Biochemist: The site on this FR47-like protein from Peptoniphilus is mostly strands, with greasy side chains lying among lysines. How does a small helical binder cover the nonpolar groups while accommodating the charges and exposed backbone?

The target sequence is MVEGKITRMEKLSLKDAYEFQNWGQYENPLLRDYNFIEDKNFLIKNWYQEKTKNRYNEYWTIFANQKPVGFISFKKINKIFSSAVLGLAIGAKYNNLGYGQDALKTMADYYFKERGLKKITLKVAAYNKKAIHIYEKIGFKKVSKGLMFLEKDFYQYGQGQGFVKILGKKLMLYIVMKLER

The starting binder is MSEDLEIVFDVAQVLIDRLKENGHYDEQRRFKKHKDSVEKKARNGEPIADASLEKLLMMWPEANEILS

The two are predicted to dock like this:
């Protein structure tokens, strides 16, 4: 258990994962990656097993007011380079309450101080300016960029800055950000 | 050359550099050779085959597998 100002983090459990289906859905389809879409017990169990099977991927439930409001992960933990890749998801109905920022600050400090990490990286869609701003406030710096294919279901939403179209296919620009201590 | 294609070439070079930095020299050289060939045609106003553009776009899923 790791405590922040307004959140508490515990290792992800299957019991917690069953509650993630109650988070609601972000209305903006480009935020779909933050939704928890597993809506049957066997799908939730499979999701949990896939997330927890790799010992180099550590998942934590974020609690606020004794409710599971999200999860934060440290993936591809590398003891030689003292690095990990961050994942963070906050349920739609708990968004904009400072839970993600508090959880991230808290867990970054925990991994740097207690687990010996020196570097945390993340990927964020270039269009997600709010998330980028929060990461910059925490101390993350932009260090790289890349492209990934959009699924065709999202083509009508993937327009303007942060997207390219080639041969009728759309790709999304993402930013790599880094926090070092 | 289109604005979208300019972005593709810029970000492709970032990926190629990352492959080299991580010691994937054969993949880096192969991707660079193809990216530079397509970019030269684009800047010269020469036609580019659809297959050549598709191969360029597939660099990202291939490299993600290598760098994962």
């Amino acid at each position: 258990m790791v405590e922040g100002k307004i959140t508490r983090m515990e290792k992800l459990s299957l019991k917690d994962a069953y509650e993630f289906q109650n988070w609601g859905q972000y209305e903006n389809p480009l935020l779909r990656d933050y939704n928890f879409i597993e809506d049957k017990n066997f799908l939730i169990k499979n999701w949990y097993q896939e997330k927890t099977k790799n010992r180099y991927n550590e998942y934590w439930t974020i609690f606020a007011n004794q409710k599971p409001v999200g999860f934060i992960s440290f993936k591809k933990i590398n003891k030689i380079f003292s690095s990990a890749v961050l994942g963070l998801a906050i349920g739609a109905k708990y968004n904009n309450l400072g839970y993600g920022q508090d959880a991230l600050k808290t867990m970054a400090d925990y991994y740097f101080k207690e687990r010996g990490l020196k570097k945390i990286t993340l990927k964020v869609a270039a269009y997600n300016k709010k998330a980028i701003h929060i990461y910059e406030k925490i101390g993350f710096k932009k260090v790289s960029k890349g492209l990934m294919f959009l699924e065709k279901d999202f083509y009508q939403y993937g327009q303007g800055q942060g997207f390219v179209k080639i041969l009728g296919k759309k790709l999304m620009l993402y930013i790599v950000m880094k926090l070092e201590r | 050359m289109s604005e979208d294609l300019e972005i593709v070439f810029d970000v492709a070079q970032v990926l190629i550099d990352r492959l080299k930095e991580n010691g994937h020299y054969d993949e880096q050289r192969r991707f660079k050779k193809h990216k530079d060939s397509v970019e030269k045609k684009a800047r010269n106003g020469e036609p580019i085959a659809d297959a050549s553009l598709e191969k360029l776009l597939m660099m990202w899923p291939e490299a993600n597998e290598i760098l994962s």

Structural biologist: All structures and binding effects here are computed, with no experimental test. Binder positions run to 68, and any higher number belongs to the target. In helix 1, D4 hydrogen-bonds to the target's K165 backbone, I7 rests on V164, D10 pairs with K145, and V11 covers K145 through L147. In helix 3, L53 meets L167, L57 sits against F149, I166 and L171, W60 touches L147, and P61 touches F149. Each design is compared with the best so far, the reference.

Biochemist: What does E27D+E54M+N64Q do?

Structural biologist: Predicted binding is improved, and this becomes the reference. Position 54 moves from the target's L167 to K169, where methionine may suit the lysine's hydrocarbon stem. Position 27, in helix 2, has no steady contact either way, and Q64 gives up asparagine's faint contacts with K123 and Y174. No single edit can take the credit.

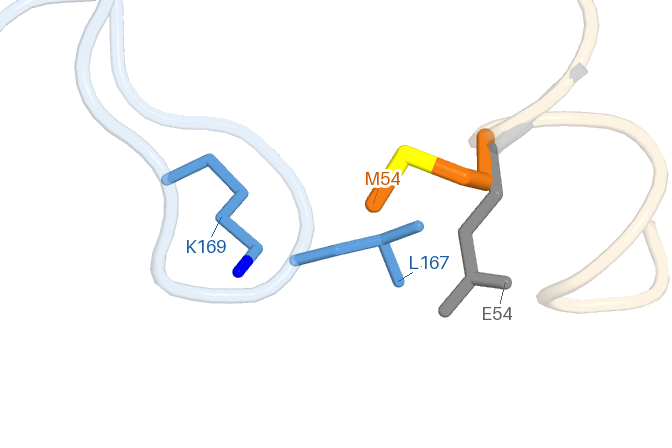
E54M is shown near L167 and K169, with the old side chain gray, the new one orange and target residues blue. Dashes in these pictures mark polar contacts in a single prediction; the text goes by what most predictions agree on, which may be fewer bonds.

Biochemist: And V8M+L53W+W60V?

Structural biologist: It is far less likely to bind, by the model, and has no reliable placement on the target. The binder's V8 only grazes L147, V164 and I166. Tryptophan may crowd L167 where leucine fits, while valine may cover L147 poorly, but without new contacts these are guesses.

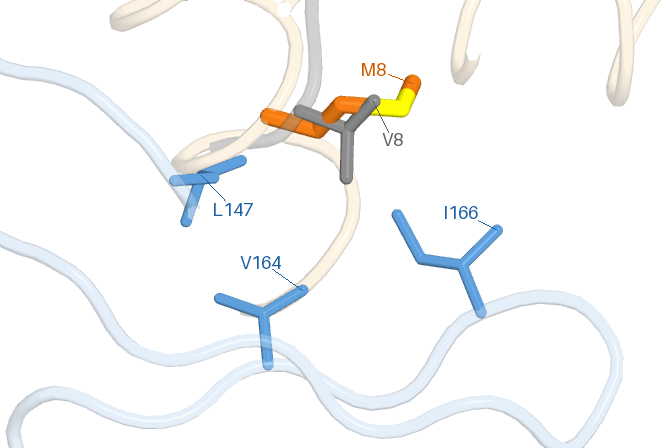
V8M is shown with the target's L147, V164 and I166.

Biochemist: How about L53A+L57F+P61E?

Structural biologist: It is predicted to diminish binding sharply, leaving the docking uncertain. All three original residues touch the target's nonpolar patch. Alanine offers L167 less surface, phenylalanine adds bulk beside I166, and glutamate brings charge toward F149; any could contribute.

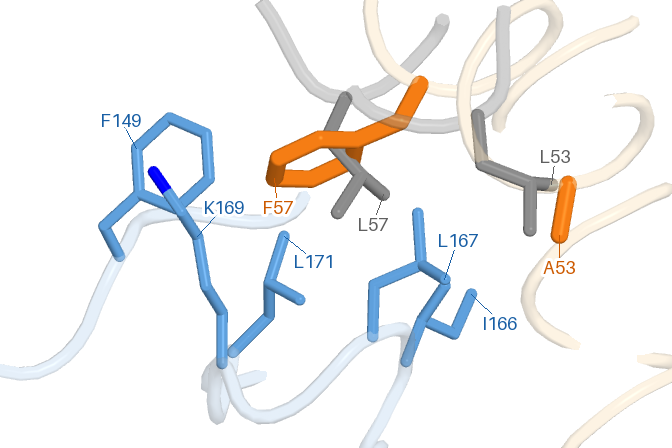
L57F and L53A appear with the target's F149, I166, L167, K169 and L171.

Biochemist: What happens with D4N+P61E+S68G?

Structural biologist: Predicted binding is greatly reduced, with no dependable arrangement. Asparagine could in principle keep D4's backbone hydrogen bond, and the binder's terminal S68 hardly reaches K76. That casts suspicion on glutamate beside F149, although P61E is never seen alone.

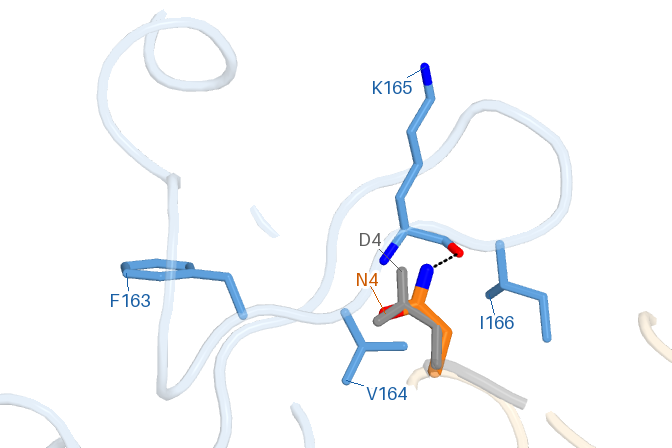
D4N is shown beside target residues F163 through I166.

Biochemist: Next is V11D+D50L+L57E.

Structural biologist: This is predicted to impair binding severely, and the complex is uncertain. Leucine looks compatible with L167, which the binder's D50 touches. But V11 and L57 both lie against the target's strands, and carboxylates there would probably pay heavily for shedding water.

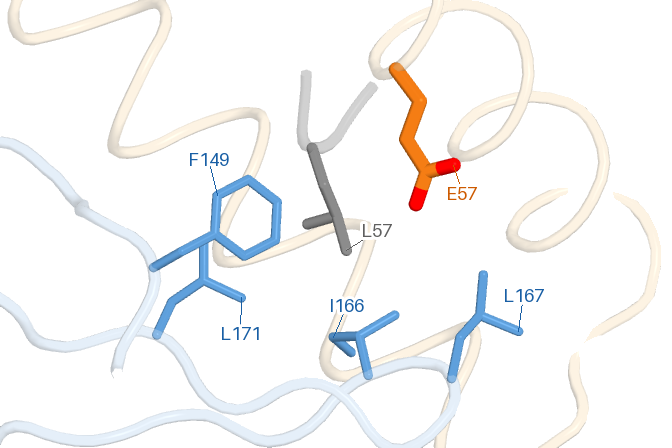
L57E, laid onto the earlier design's pose, is shown with the target's F149, I166, L167 and L171.

Biochemist: What of V11A+M54D+L57V?

Structural biologist: The model makes it much less likely to bind and finds no convincing fit. Smaller side chains at 11 and 57 may thin the packing on both helices at once, while aspartate replaces the methionine lying along the target's K169.

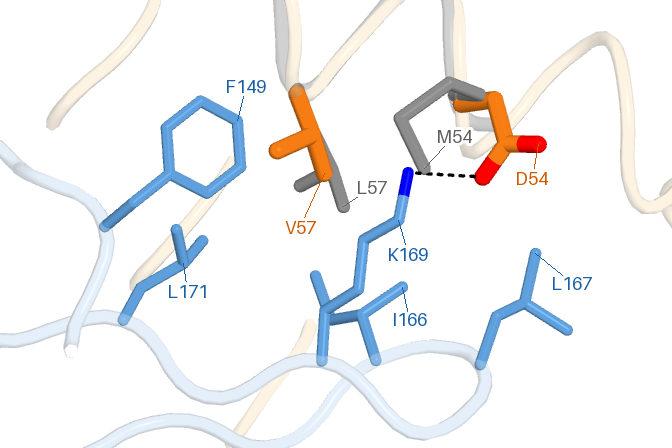
L57V and M54D appear with the target's F149, I166, L167, K169 and L171.

Biochemist: And L57V within V14D+L57V+W60F?

Structural biologist: Predicted binding is essentially unchanged, so the reference stays. The binder's D14 still touches K145, and F60 still covers L147. V57 keeps F149 and I166 but loses L171. Elsewhere, V8 settles on I166, M54 reaches L167 and Q64 hydrogen-bonds to Y174, perhaps compensating. Valine at 57 is therefore tolerable in some company.

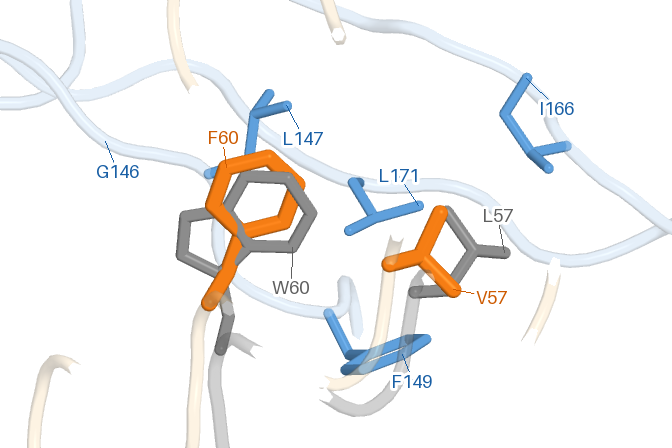
L57V and W60F are shown with the target's G146, L147, F149, I166 and L171.

Biochemist: How does D4P+I7R+L53I fare?

Structural biologist: Predicted binding is drastically reduced, and no placement is trustworthy. Proline lacks a polar side chain to offer the K165 backbone, and arginine puts charge where I7 rests on V164. Isoleucine also changes the shape presented to L167.

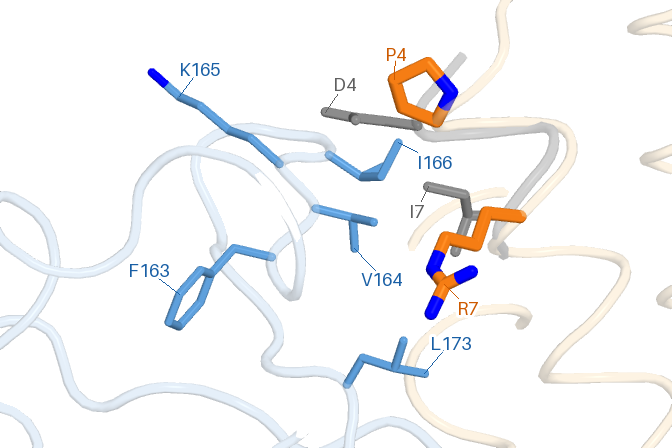
D4P and I7R, laid onto the earlier design's pose, appear with the target's F163 through I166 and L173.

Biochemist: What about D4Y+L5F+P61V?

Structural biologist: It is far less likely to bind, by the model, which cannot dock it with confidence. Rings replace the binder's D4 and L5, possibly crowding the target's V164 to I166 stretch. Valine's effect on the F149 contact cannot be separated from theirs.

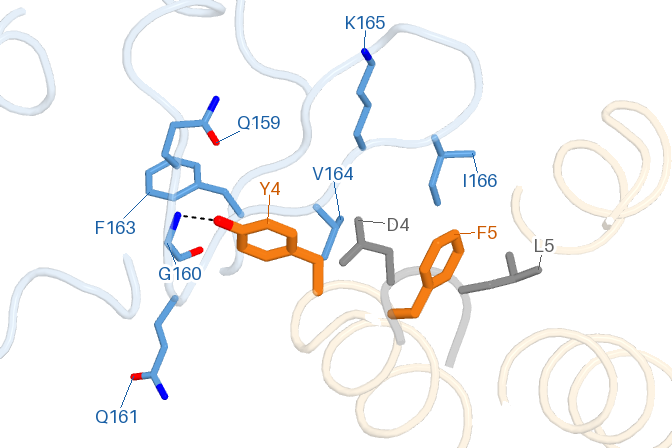
D4Y and L5F are shown with the target's Q159 through Q161 and F163 through I166.

Biochemist: And V14T+L53M+L57I?

Structural biologist: It is predicted to diminish binding greatly, although it still docks. The binder's T14 keeps K145, M53 adds I166 to its L167 contact, and I57 retains F149 and I166 but loses L171. The tolerated L57V design loses L171 too, so the contacts do not explain this drop.

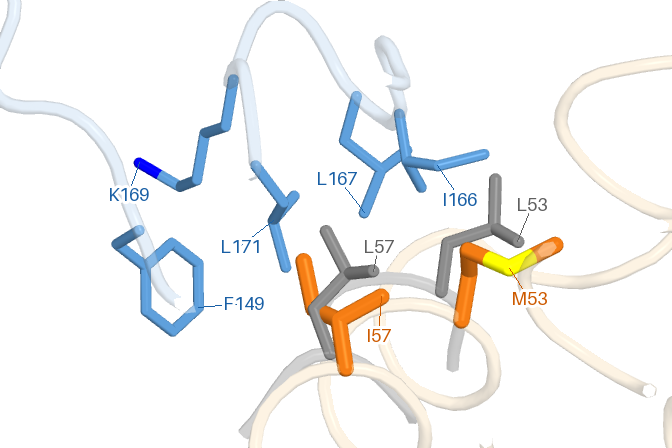
L57I and L53M appear with the target's F149, I166, L167, K169 and L171.

Biochemist: Then D4I+L5W+P61F?

Structural biologist: Predicted binding is strongly reduced, with no settled orientation. Isoleucine's side chain cannot hydrogen-bond to the K165 backbone, and tryptophan may be too large where L5 meets I166. Phenylalanine at 61 could suit the target's F149, but its own effect is hidden.

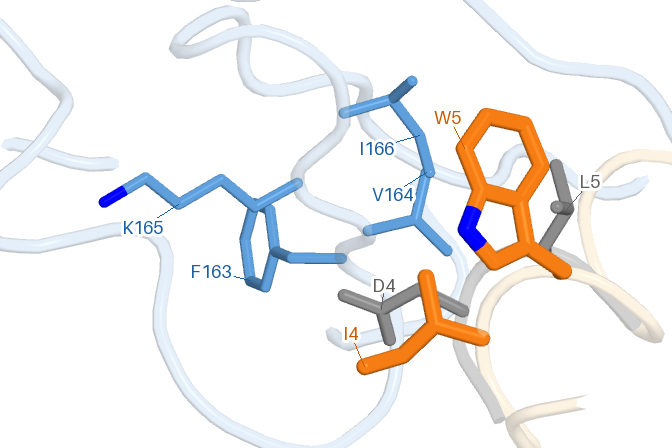
D4I and L5W, laid onto the earlier design's pose, are shown with target residues F163 through I166.

Biochemist: What comes of D4R+L5R+L57M?

Structural biologist: This is predicted to impair binding badly, leaving its position unresolved. The arginines bring long, positive side chains to V164 and I166, near the target's K165. That seems more disruptive than methionine replacing leucine against F149, I166 and L171, though the edits are confounded.

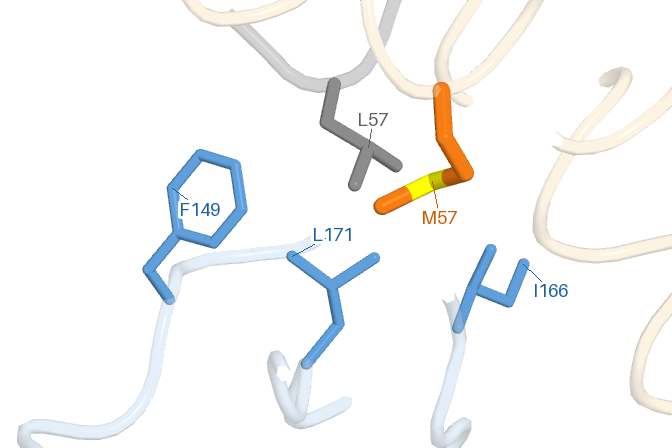
L57M is shown with the target's F149, I166 and L171.

Biochemist: And L53N+L57D+M58F?

Structural biologist: By the model, it is much less likely to bind and lacks a credible docking. Polar groups replace the leucines facing the target's L167 and I166, probably undermining hydrophobic packing. Any benefit from a ring at 58, where methionine touches F149, is invisible here.

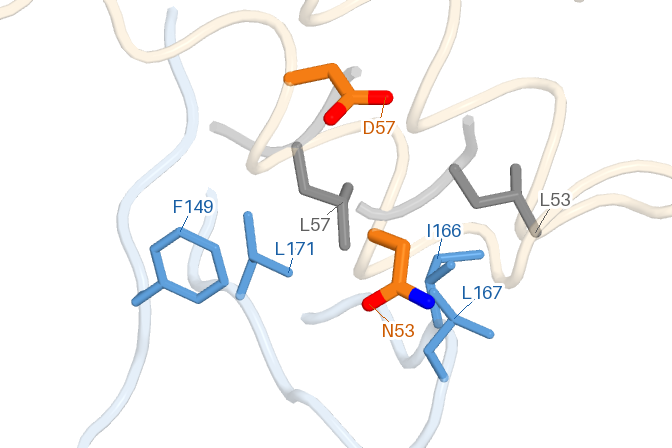
L57D and L53N, laid onto the earlier design's pose, appear with the target's F149, I166, L167 and L171.

Biochemist: What does D4S+M54E+W60I give?

Structural biologist: Predicted binding is about the same, and the reference is retained. The binder's S4 keeps V164 and the K165 backbone hydrogen bond and adds I166, so a negative charge seems dispensable there. E54 forms a salt bridge with K169, and I60 stays on L147. L57 loses F149 and L171, perhaps offsetting new packing by V8, R18 and L53.

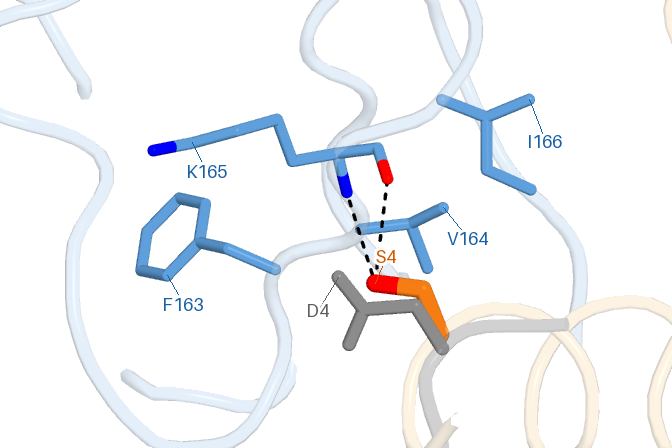
D4S is shown beside target residues F163 through I166.

Biochemist: And M54E+W60I+P61F?

Structural biologist: It is predicted to boost binding and becomes the reference. Where proline touches only F149, the binder's F61 spans L147, F149 and L171. I60 now just brushes L147, and E54 rests on L167. V14 shifts from K145 to S144, joined by R18, while L5 loses I166 and L57 loses F149. Since M54E and W60I bring no gain alongside D4S, the ring is the likeliest cause, though it may need the room that I60 leaves.

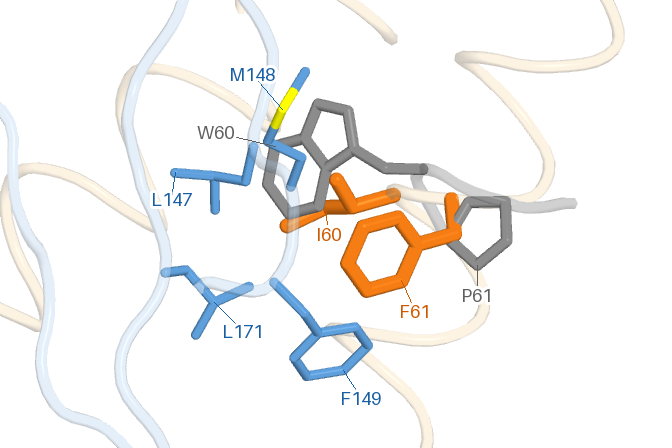
P61F and W60I are shown with the target's L147, M148, F149 and L171, with the old binder laid onto the new pose.

Biochemist: How about D17N+Q28H+E62K?

Structural biologist: Predicted binding is effectively unchanged, so these edits are not kept. None of these binder positions holds a steady target contact before or after. R18 gains a hydrogen bond to the target's S144, with no evident benefit.

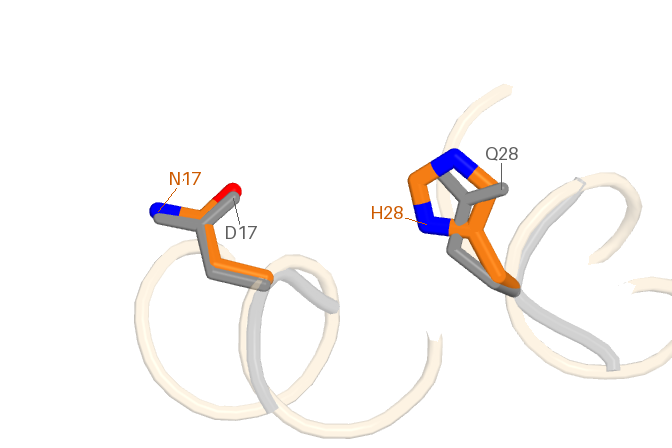
D17N and Q28H are shown, with no target residue close enough to draw.

Biochemist: And I7V+R18H+Q64D?

Structural biologist: Predicted binding is reduced. In the reference, the binder's Q64 now lies on G146 and hydrogen-bonds to Y174 and the L147 backbone. The shorter aspartate keeps Y174 and gains a salt bridge with K123, but loses G146 and the backbone bond. V7 stays on V164, while H18 only skims V143 and S144. Those lost contacts may outweigh both the salt bridge and new packing of L5 and V8 on I166.

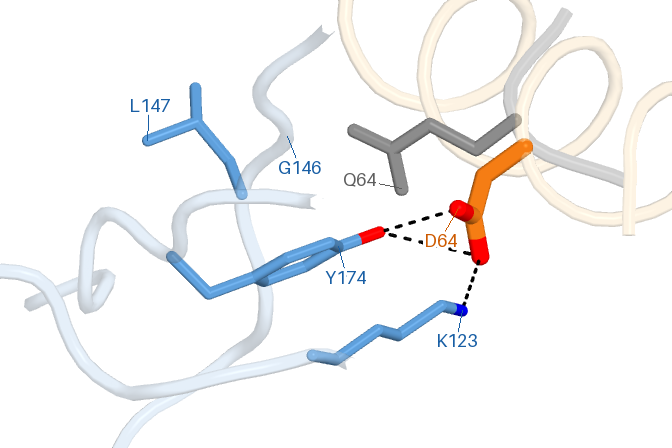
Q64D is shown with the target's K123, G146, L147 and Y174.

Biochemist: Which design comes out best overall?

Structural biologist: The one from M54E+W60I+P61F. Position 54 is back to glutamate, so it differs from the start by E27D+W60I+P61F+N64Q. Its interface is confidently modeled, and it is predicted to be far more likely to bind than the start.

Its sequence is MSEDLEIVFDVAQVLIDRLKENGHYDDQRRFKKHKDSVEKKARNGEPIADASLEKLLMMIFEAQEILS

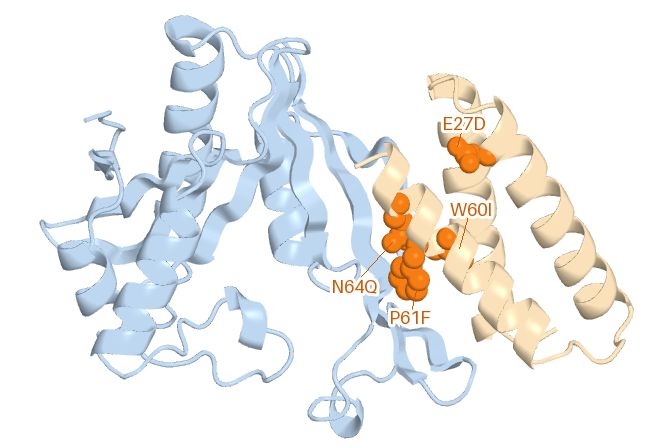
The whole final complex is shown with the target pale blue, the binder pale orange and side chains that differ from the start as orange spheres.

Biochemist: So what does this target want from a binder?

Structural biologist: The predictions favor nonpolar packing bordered by hydrogen bonds to the target's backbone. On helix 3, that means leucines at 53 and 57 against I166 and L167, and phenylalanine at 61 across L147, F149 and L171, with isoleucine beside it at 60. Glutamine at 64 reaches the L147 backbone and Y174.

On helix 1, they favor aspartate or serine at 4 for the K165 backbone, isoleucine at 7 on V164, aspartate at 10 opposite K145, and valine at 11 over K145 through L147. V14 and R18 border S144. Binder positions 14, 54 and 60 allow some variety, as do 17, 28 and 62 away from the interface.

The predictions disfavor charges at 7, 11, 57 or 61, bulky residues at 4 and 5, and replacing L53, although each warning rests on edits made in combination.